An arginine on a helix of the target, a YfiR family protein from Pseudomonadota, hydrogen-bonds to the backbone of a loop in a 64-residue minibinder. Nearby lie an exposed strand edge and a largely aromatic pocket.

Target sequence: MINRFSPSACLIRITAWAAAALSCAGIACGAEAQTDGLSNSAEYITGFVHYVHWQGEDRLPAWTVCIVGDVPVEQDRVYAGRIVRGKPFAIHRIDAEAALNNCQVLDLSAADAATTDKLLARVRRQPILAVGSGSGFCTAGGQICLHLGGAPAAEQQKFEVNISAMREAALVVSSRLLTLGSSRTAGKDTP

Starting binder: QYYFYGASPANRRPINYDPIDADLPEVPVGADADGGPLAKRESVVVDVAAFRERLQRAERRAQQ

A model of the two together, with the target as the first chain:
């Protein structure tokens, strides 16, 4: 006997097998809600755009985020309805061969290493904020590398802003972002 | 190009063009490509928890 679960729509399709009703009840609902609280790259990218400035940005109709690789499409809702400095976000899911000249942000967090290296070479010196995962991404010239690995909550997660890559791309980063991390870097600069 | 963290307002422009965190201290602006002290940094590491808290605060303000 299968009933609909008004409280939890995630169980709507279980009617296909009559005996397995209990197999999902004990495990799935709590864990999925907790782990999905991190929209991964999308939540960080919307925040980064608050702190990064592109030359000539006042003429842009939107913040175009170009995504390469299998970033879950559910993350697109993070961008929906957000406005930063008067502009909405536009999401372009592209393959590695697509033109990049209309991108303000390039999300490579789900791209493989070979694709990442090729795309970083292609965007070099262009005003594109490349976001990826792992310290190798910053070493390879990416602008922001996410260190979101590990099981626990966000308290142990970090990201790194590559100052040289920002300068090379002629991107301006607000000091309000940099001061959040100034106490944890090898940077010796004092204002 | 880069913004500096500072305690005193000098002969510099405010760097915050976005009100998302306007209640933070003013910082010197020598940011445009001049290669000031931030130009010597290689990277800055930011805790995600601090970043999330900053954004949540700013989102409440932006809903005005």
């Amino acid at each position: 006997m299968i009933n609909r679960f008004s409280p939890s729509a995630c169980l709507i399709r279980i009617t296909a097998w009559a005996a397995a009703a209990l197999s999902c009840a004990g495990i799935a609902c709590g864990a999925e809600a907790q782990t999905d609280g991190l929209s991964n790259s999308a939540e960080y990218i919307t925040g980064f755009v608050h702190y990064v400035h592109w030359q000539g940005e006042d003429r842009l109709p939107a913040w175009t985020v170009c995504i390469v690789g299998d970033v879950p499409v559910e993350q697109d809702r993070v961008y929906a309805g957000r406005i930063v400095r008067g502009k909405p976000f536009a999401i372009h899911r592209i393959d590695a061969e697509a033109a990049l000249n209309n991108c303000q942000v390039l999300d490579l967090s789900a791209a493989d290493a070979a694709t990442t290296d090729k795309l970083l070479a292609r965007v070099r010196r262009q005003p594109i904020l490349a976001v990826g995962s792992g310290s190798g991404f910053c070493t390879a010239g990416g602008q922001i590398c996410l260190h979101l690995g590990g099981a626990p909550a966000a308290e142990q997660q970090k990201f790194e802003v590559n100052i040289s890559a920002m300068r090379e791309a002629a991107l301006v980063v607000s000091s309000r972002l940099l001061t959040l991390g100034s106490s944890r870097t090898a940077g010796k600069d004092t204002p | 190009q880069y913004y500096f963290y500072g305690a005193s307002p000098a002969n510099r422009r405010p760097i915050n063009y976005d009100p998302i965190d306007a209640d933070l201290p003013e910082v010197p602006v020598g940011a445009d490509a001049d290669g000031g002290p931030l130009a010597k940094r290689e990277s800055v590491v930011v805790d995600v928890a601090a970043f999330r808290e900053r954004l949540q605060r700013a989102e409440r303000r932006a809903q005005q």

That arginine is target Arg176. Binder Val44 and Val46 pair with the strand at target Val161 and Phe159, and a binder helix lies across the pocket. Each variant edits the template, meaning the best binder so far, and is compared with it. All structures and outcomes are computed rather than measured, so every verdict on binding is a prediction drawn from a modelled interface.

D23E+F51A ranks far lower than the starting template. Binder Phe51 originally sits among target Tyr44, Gly47, Phe48, Tyr51, Phe159 and Leu177, whereas loop residue Asp23 has no lasting contact. The variant cannot be placed reliably on the target. Removing the ring from the pocket is the likely cause, though neither edit is tested alone.

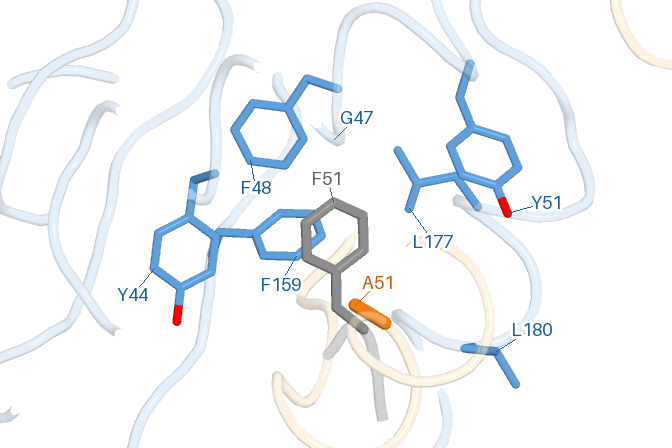
F51A, with the old side chain gray, the new one orange and target residues blue, including Tyr44, Phe48, Tyr51 and Phe159. The close-ups each come from a single predicted structure, whose polar contacts are dashed; only those that persist from model to model count as bonds in the text.

With L24M+L38V, predicted binding is essentially unchanged. In the binder's loops, Met24 still rests against target Arg176 but lacks leucine's backbone hydrogen bond, and the shorter Val38 no longer reaches target Leu178. Both leucines stay in the template.

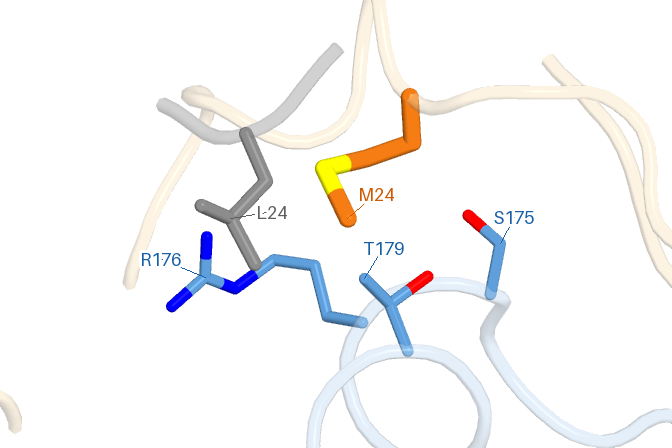
L24M near target Ser175, Arg176 and Thr179, with the old binder overlaid on the new pose.

F4W ranks level with the template and is set aside. The pose shifts, but neither ring at this position in the binder's first strand makes a stable contact with the target.

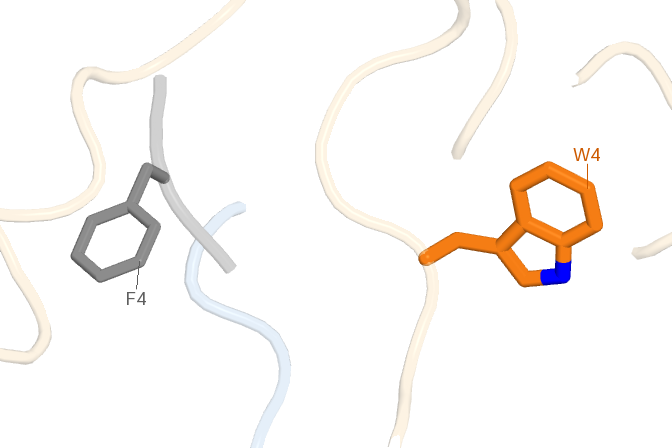
F4W, with the old binder overlaid on the new pose and no target residue near enough to draw.

Y2Q leaves predicted binding about where it was. On the same strand, tyrosine has no regular partner, and glutamine only grazes target Ile91 and His92 in a shifted pose.

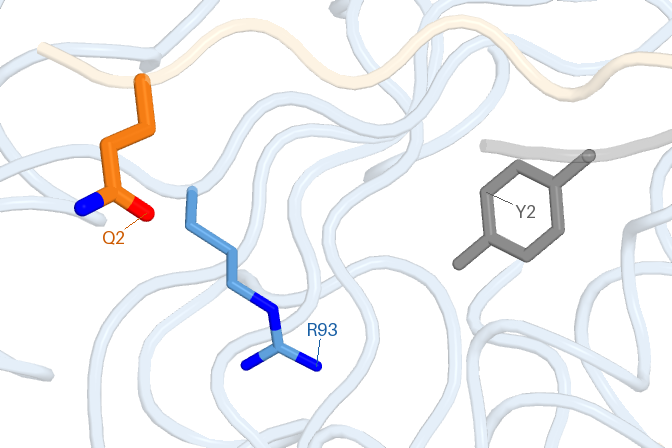
Y2Q near target Arg93, with the old binder overlaid on the new pose.

Y3Q also ties with the template. This strand position gives up a faint touch on target Val172, and some packing elsewhere is lost at no evident cost.

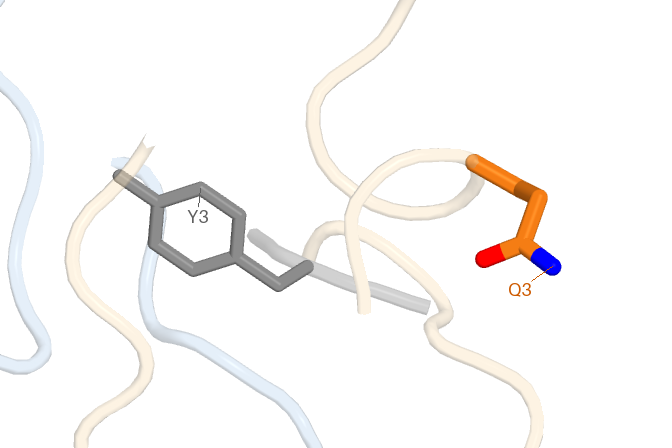
Y3Q, with the old binder overlaid on the new pose and no target residue in range.

V27T ranks higher and becomes the template. The loop valine only brushes target Ser175, while threonine settles against target Thr179. The pose shifts, adding packing between binder Asp18 and target His50, and between binder Asp21 and target Tyr51. A side chain of similar size bearing a hydroxyl may better suit this polar patch.

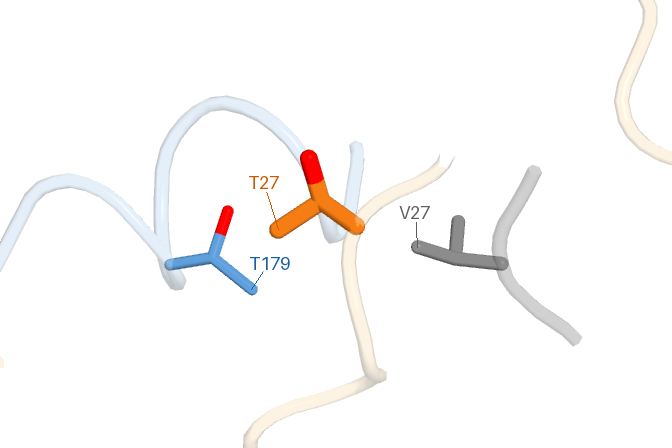
V27T beside target Thr179, with the old binder overlaid on the new pose.

S8P improves predicted binding and is carried forward. Serine has no persistent contact, but proline lies against target Gly81. As the pose adjusts, the binder's first strand gains packing along target His92, Arg93 and Ile94. Proline restricts the backbone, so it may hold this loop in a shape that helps seat the strand.

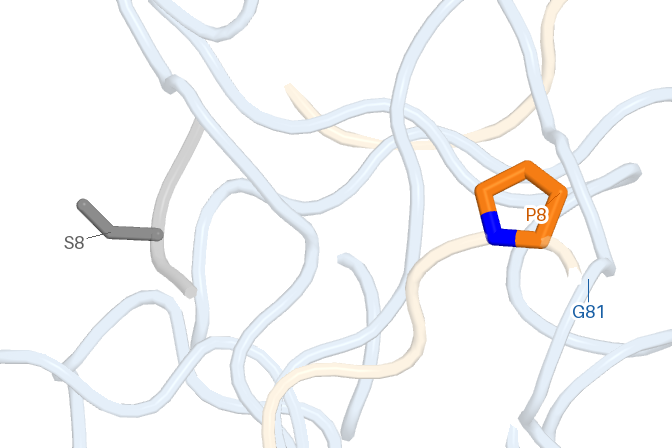
S8P beside target Gly81, with the old binder overlaid on the new pose.

R52A+E59Q ranks far lower. In the binder's helix, Arg52 forms a salt bridge with target Glu43 and leans on target Tyr44, while Glu59 pairs with target Arg82. Afterwards, Ala52 touches the target's Leu38 and Gln59 scarcely reaches Arg82. Losing both charge pairs plausibly unsettles the pose, but their separate shares are unknown.

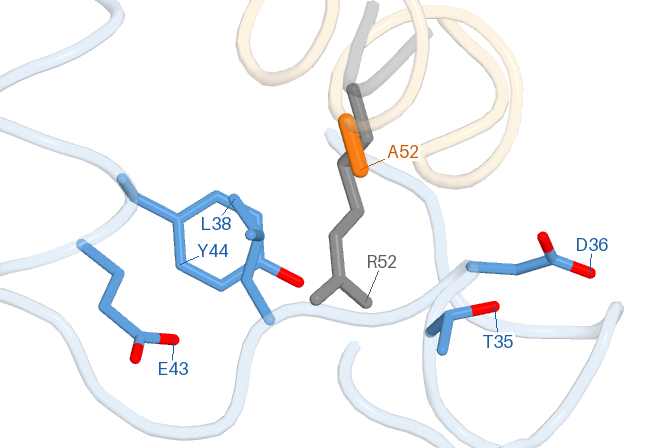
R52A with target Leu38, Glu43 and Tyr44.

E42P makes no appreciable difference to the ranking and is not kept. This loop position retains its backbone hydrogen bond to target Ile163 and adds one to Ser164, suggesting that its main chain matters more than its side chain.

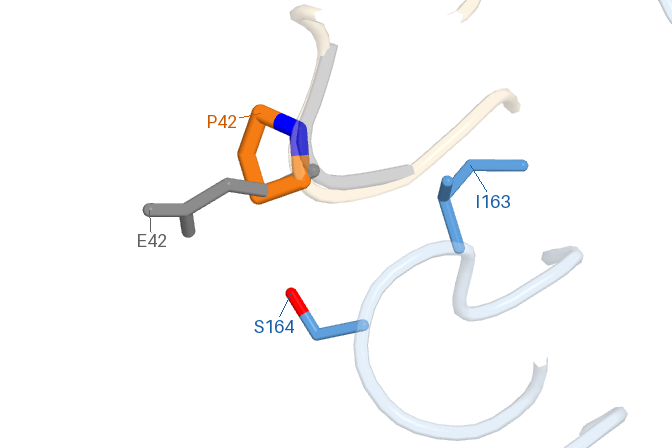
E42P beside target Ile163 and Ser164.

For D18V+L24M, predicted binding is sharply reduced. Binder Asp18 hydrogen-bonds to the backbone of target Arg85, which a valine side chain cannot do. Met24 keeps its backbone bond to target Arg176 but loses the packing. Since L24M was tolerated in another pair, suspicion falls on D18V, although the template has since changed.

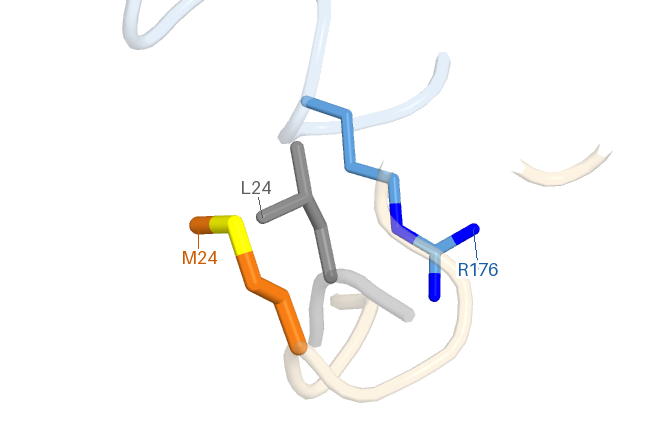
L24M beside target Arg176.

F4Y+V48A ranks lower. In this template, binder Phe4 contacts target Asp76 and Ile91 and pairs with the latter's backbone, whereas tyrosine touches only target Ala90. In the helix, Ala48 keeps valine's contacts with target Tyr44 and Gln157 but loses Lys158, as does binder Asp47. Either edit could be responsible.

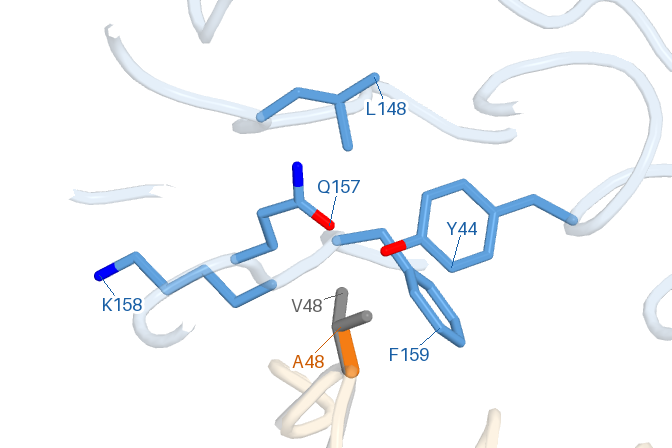
V48A among target Tyr44, Gln157 and Lys158.

V29F+L55Q falls far below the template. In the loop, Phe29 preserves valine's contacts with target Val173 and Leu178 and adds Ile163. In the helix, Gln55 trades leucine's packing on target Gly47 for a hydrogen bond to the backbone of target Glu43. The binder's first strand also loses contacts. Crowding by the ring or the loss of a nonpolar helix contact could explain the drop.

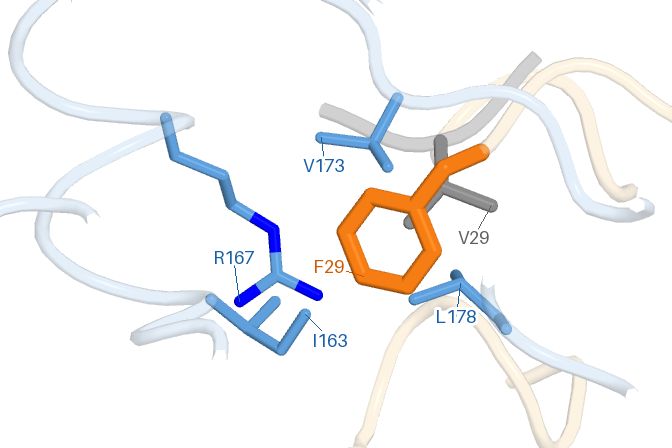
V29F among target Ile163, Arg167, Val173 and Leu178.

Under V45I, predicted binding holds steady, and valine stays. Both side chains lie across target Lys158 and Glu160 from the binder's second strand, though a backbone bond to target Ser182 disappears.

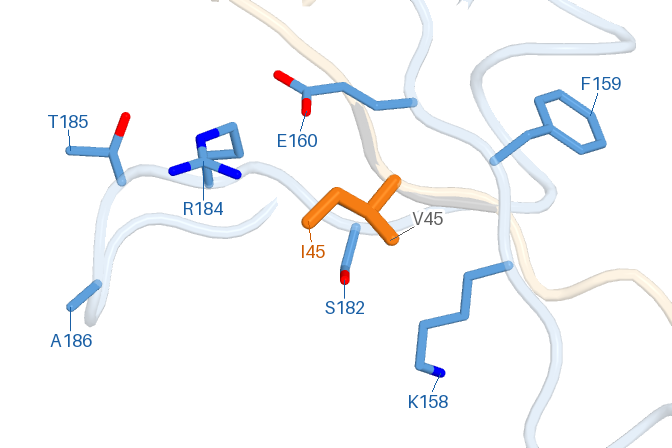
V45I with target Lys158, Glu160 and Ser182.

V29R reduces predicted binding. Valine pairs with the backbone of target Val173 and nestles against that residue and Leu178, while arginine manages only a glancing contact with Leu178. A long, charged side chain seems poorly matched to this hydrophobic patch.

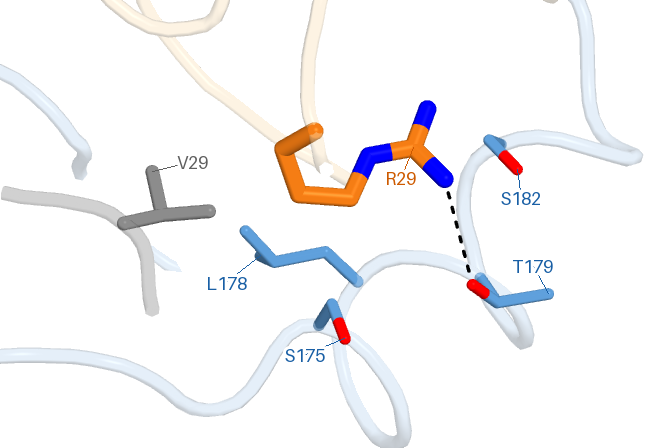
V29R near target Ser175, Leu178 and Thr179, with the old binder overlaid on the new pose.

P28W+V48A ranks higher, and both edits enter the template. Where the loop proline hardly meets target Val172 and Val173, tryptophan spreads over both, along with His53 and Ser174. Ala48 retains all of valine's partners this time. The broad indole ring is the likelier source of the gain, but no variant isolates it.

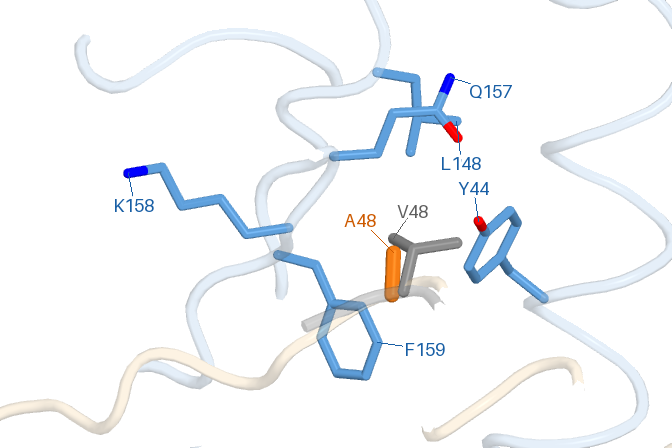
V48A with target Tyr44, Leu148, Gln157 and Lys158.

V45I, applied to this new template, ranks lower. Isoleucine keeps target Lys158 and adds Glu160, yet farther off binder Asp21 loses its hydrogen bond to target His50 and binder Tyr2 leaves target Ala90. The local contacts do not explain the decline. An edit that is neutral in one background need not be neutral in another.

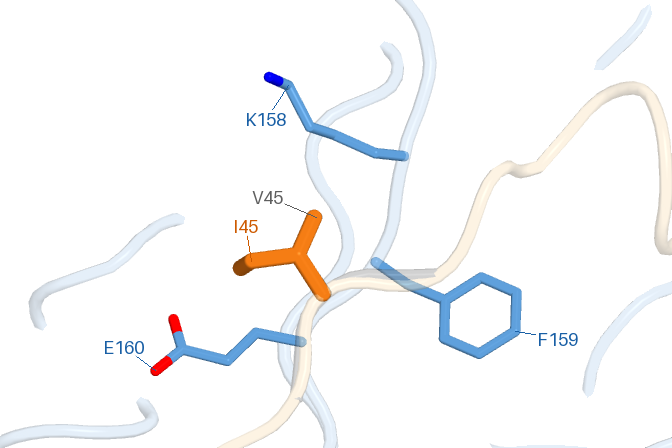
V45I beside target Lys158, Phe159 and Glu160.

Repeating E42P leaves predicted binding about the same, so glutamate remains. Both residues make the same backbone bonds to target Ile163 and Ser164.

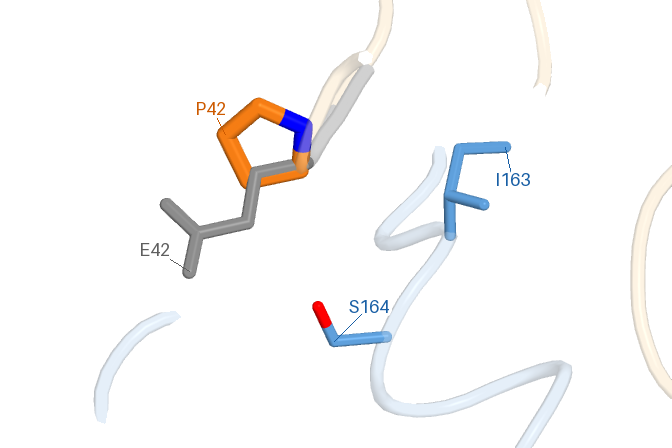
E42P with target Ile163 and Ser164.

A39G ranks below the template. Alanine's backbone hydrogen-bonds to target Arg167, a residue that glycine only skims. Glycine's extra flexibility may make the loop less able to hold that geometry.

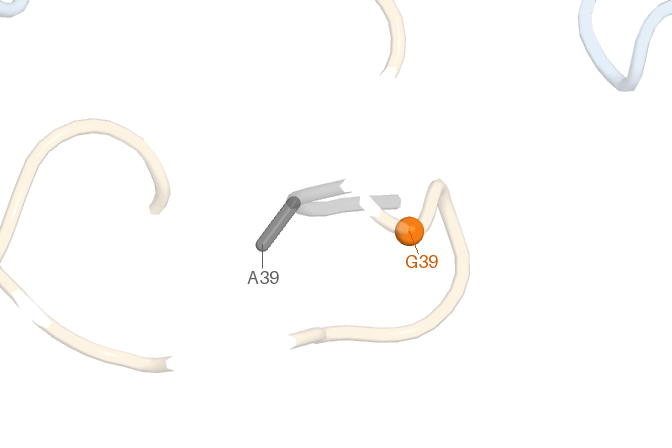
A39G, with the old binder overlaid on the new pose and no target residue close enough to show.

The best design overall carries S8P+V27T+P28W+V48A. It ranks far higher than the start, and its interface is predicted with confidence.

Final binder: QYYFYGAPPANRRPINYDPIDADLPETWVGADADGGPLAKRESVVVDAAAFRERLQRAERRAQQ

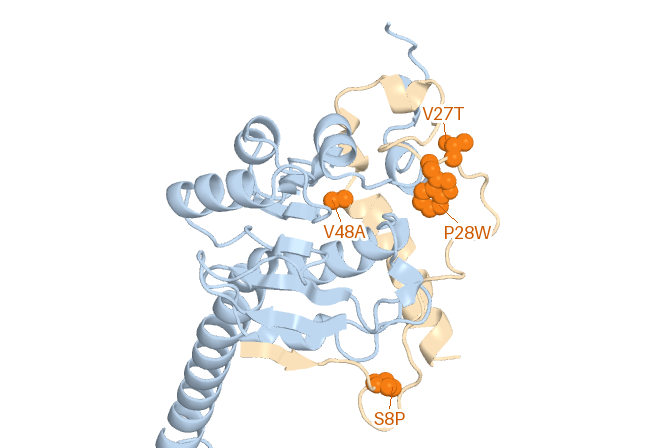
The final complex, with the target pale blue, the binder pale orange and the side chains that differ from the start as orange spheres.

Against this target, the predictions favor a binder that pairs backbone to backbone at several sites: its first strand along target Ile91 and Arg93, Val29 against target Val173, and Val44 and Val46 along target Val161 and Phe159. On the binder's helix, they favor an aromatic ring at 51 for the pocket, a nonpolar residue at 55, and the charged Arg52 and Glu59, though all this evidence comes from paired edits. In the binder's loops, they favor proline at 8, a small polar residue at 27, a compact hydrophobic one at 29, and probably a large aromatic at 28 and aspartate at 18, with the stretch from Asp21 to Glu26 holding target Arg176. They weigh against arginine at 29, glycine at 39 and, in the final background, isoleucine at 45, and they suggest avoiding edits that empty the aromatic pocket or strip the helix of its charge pairs.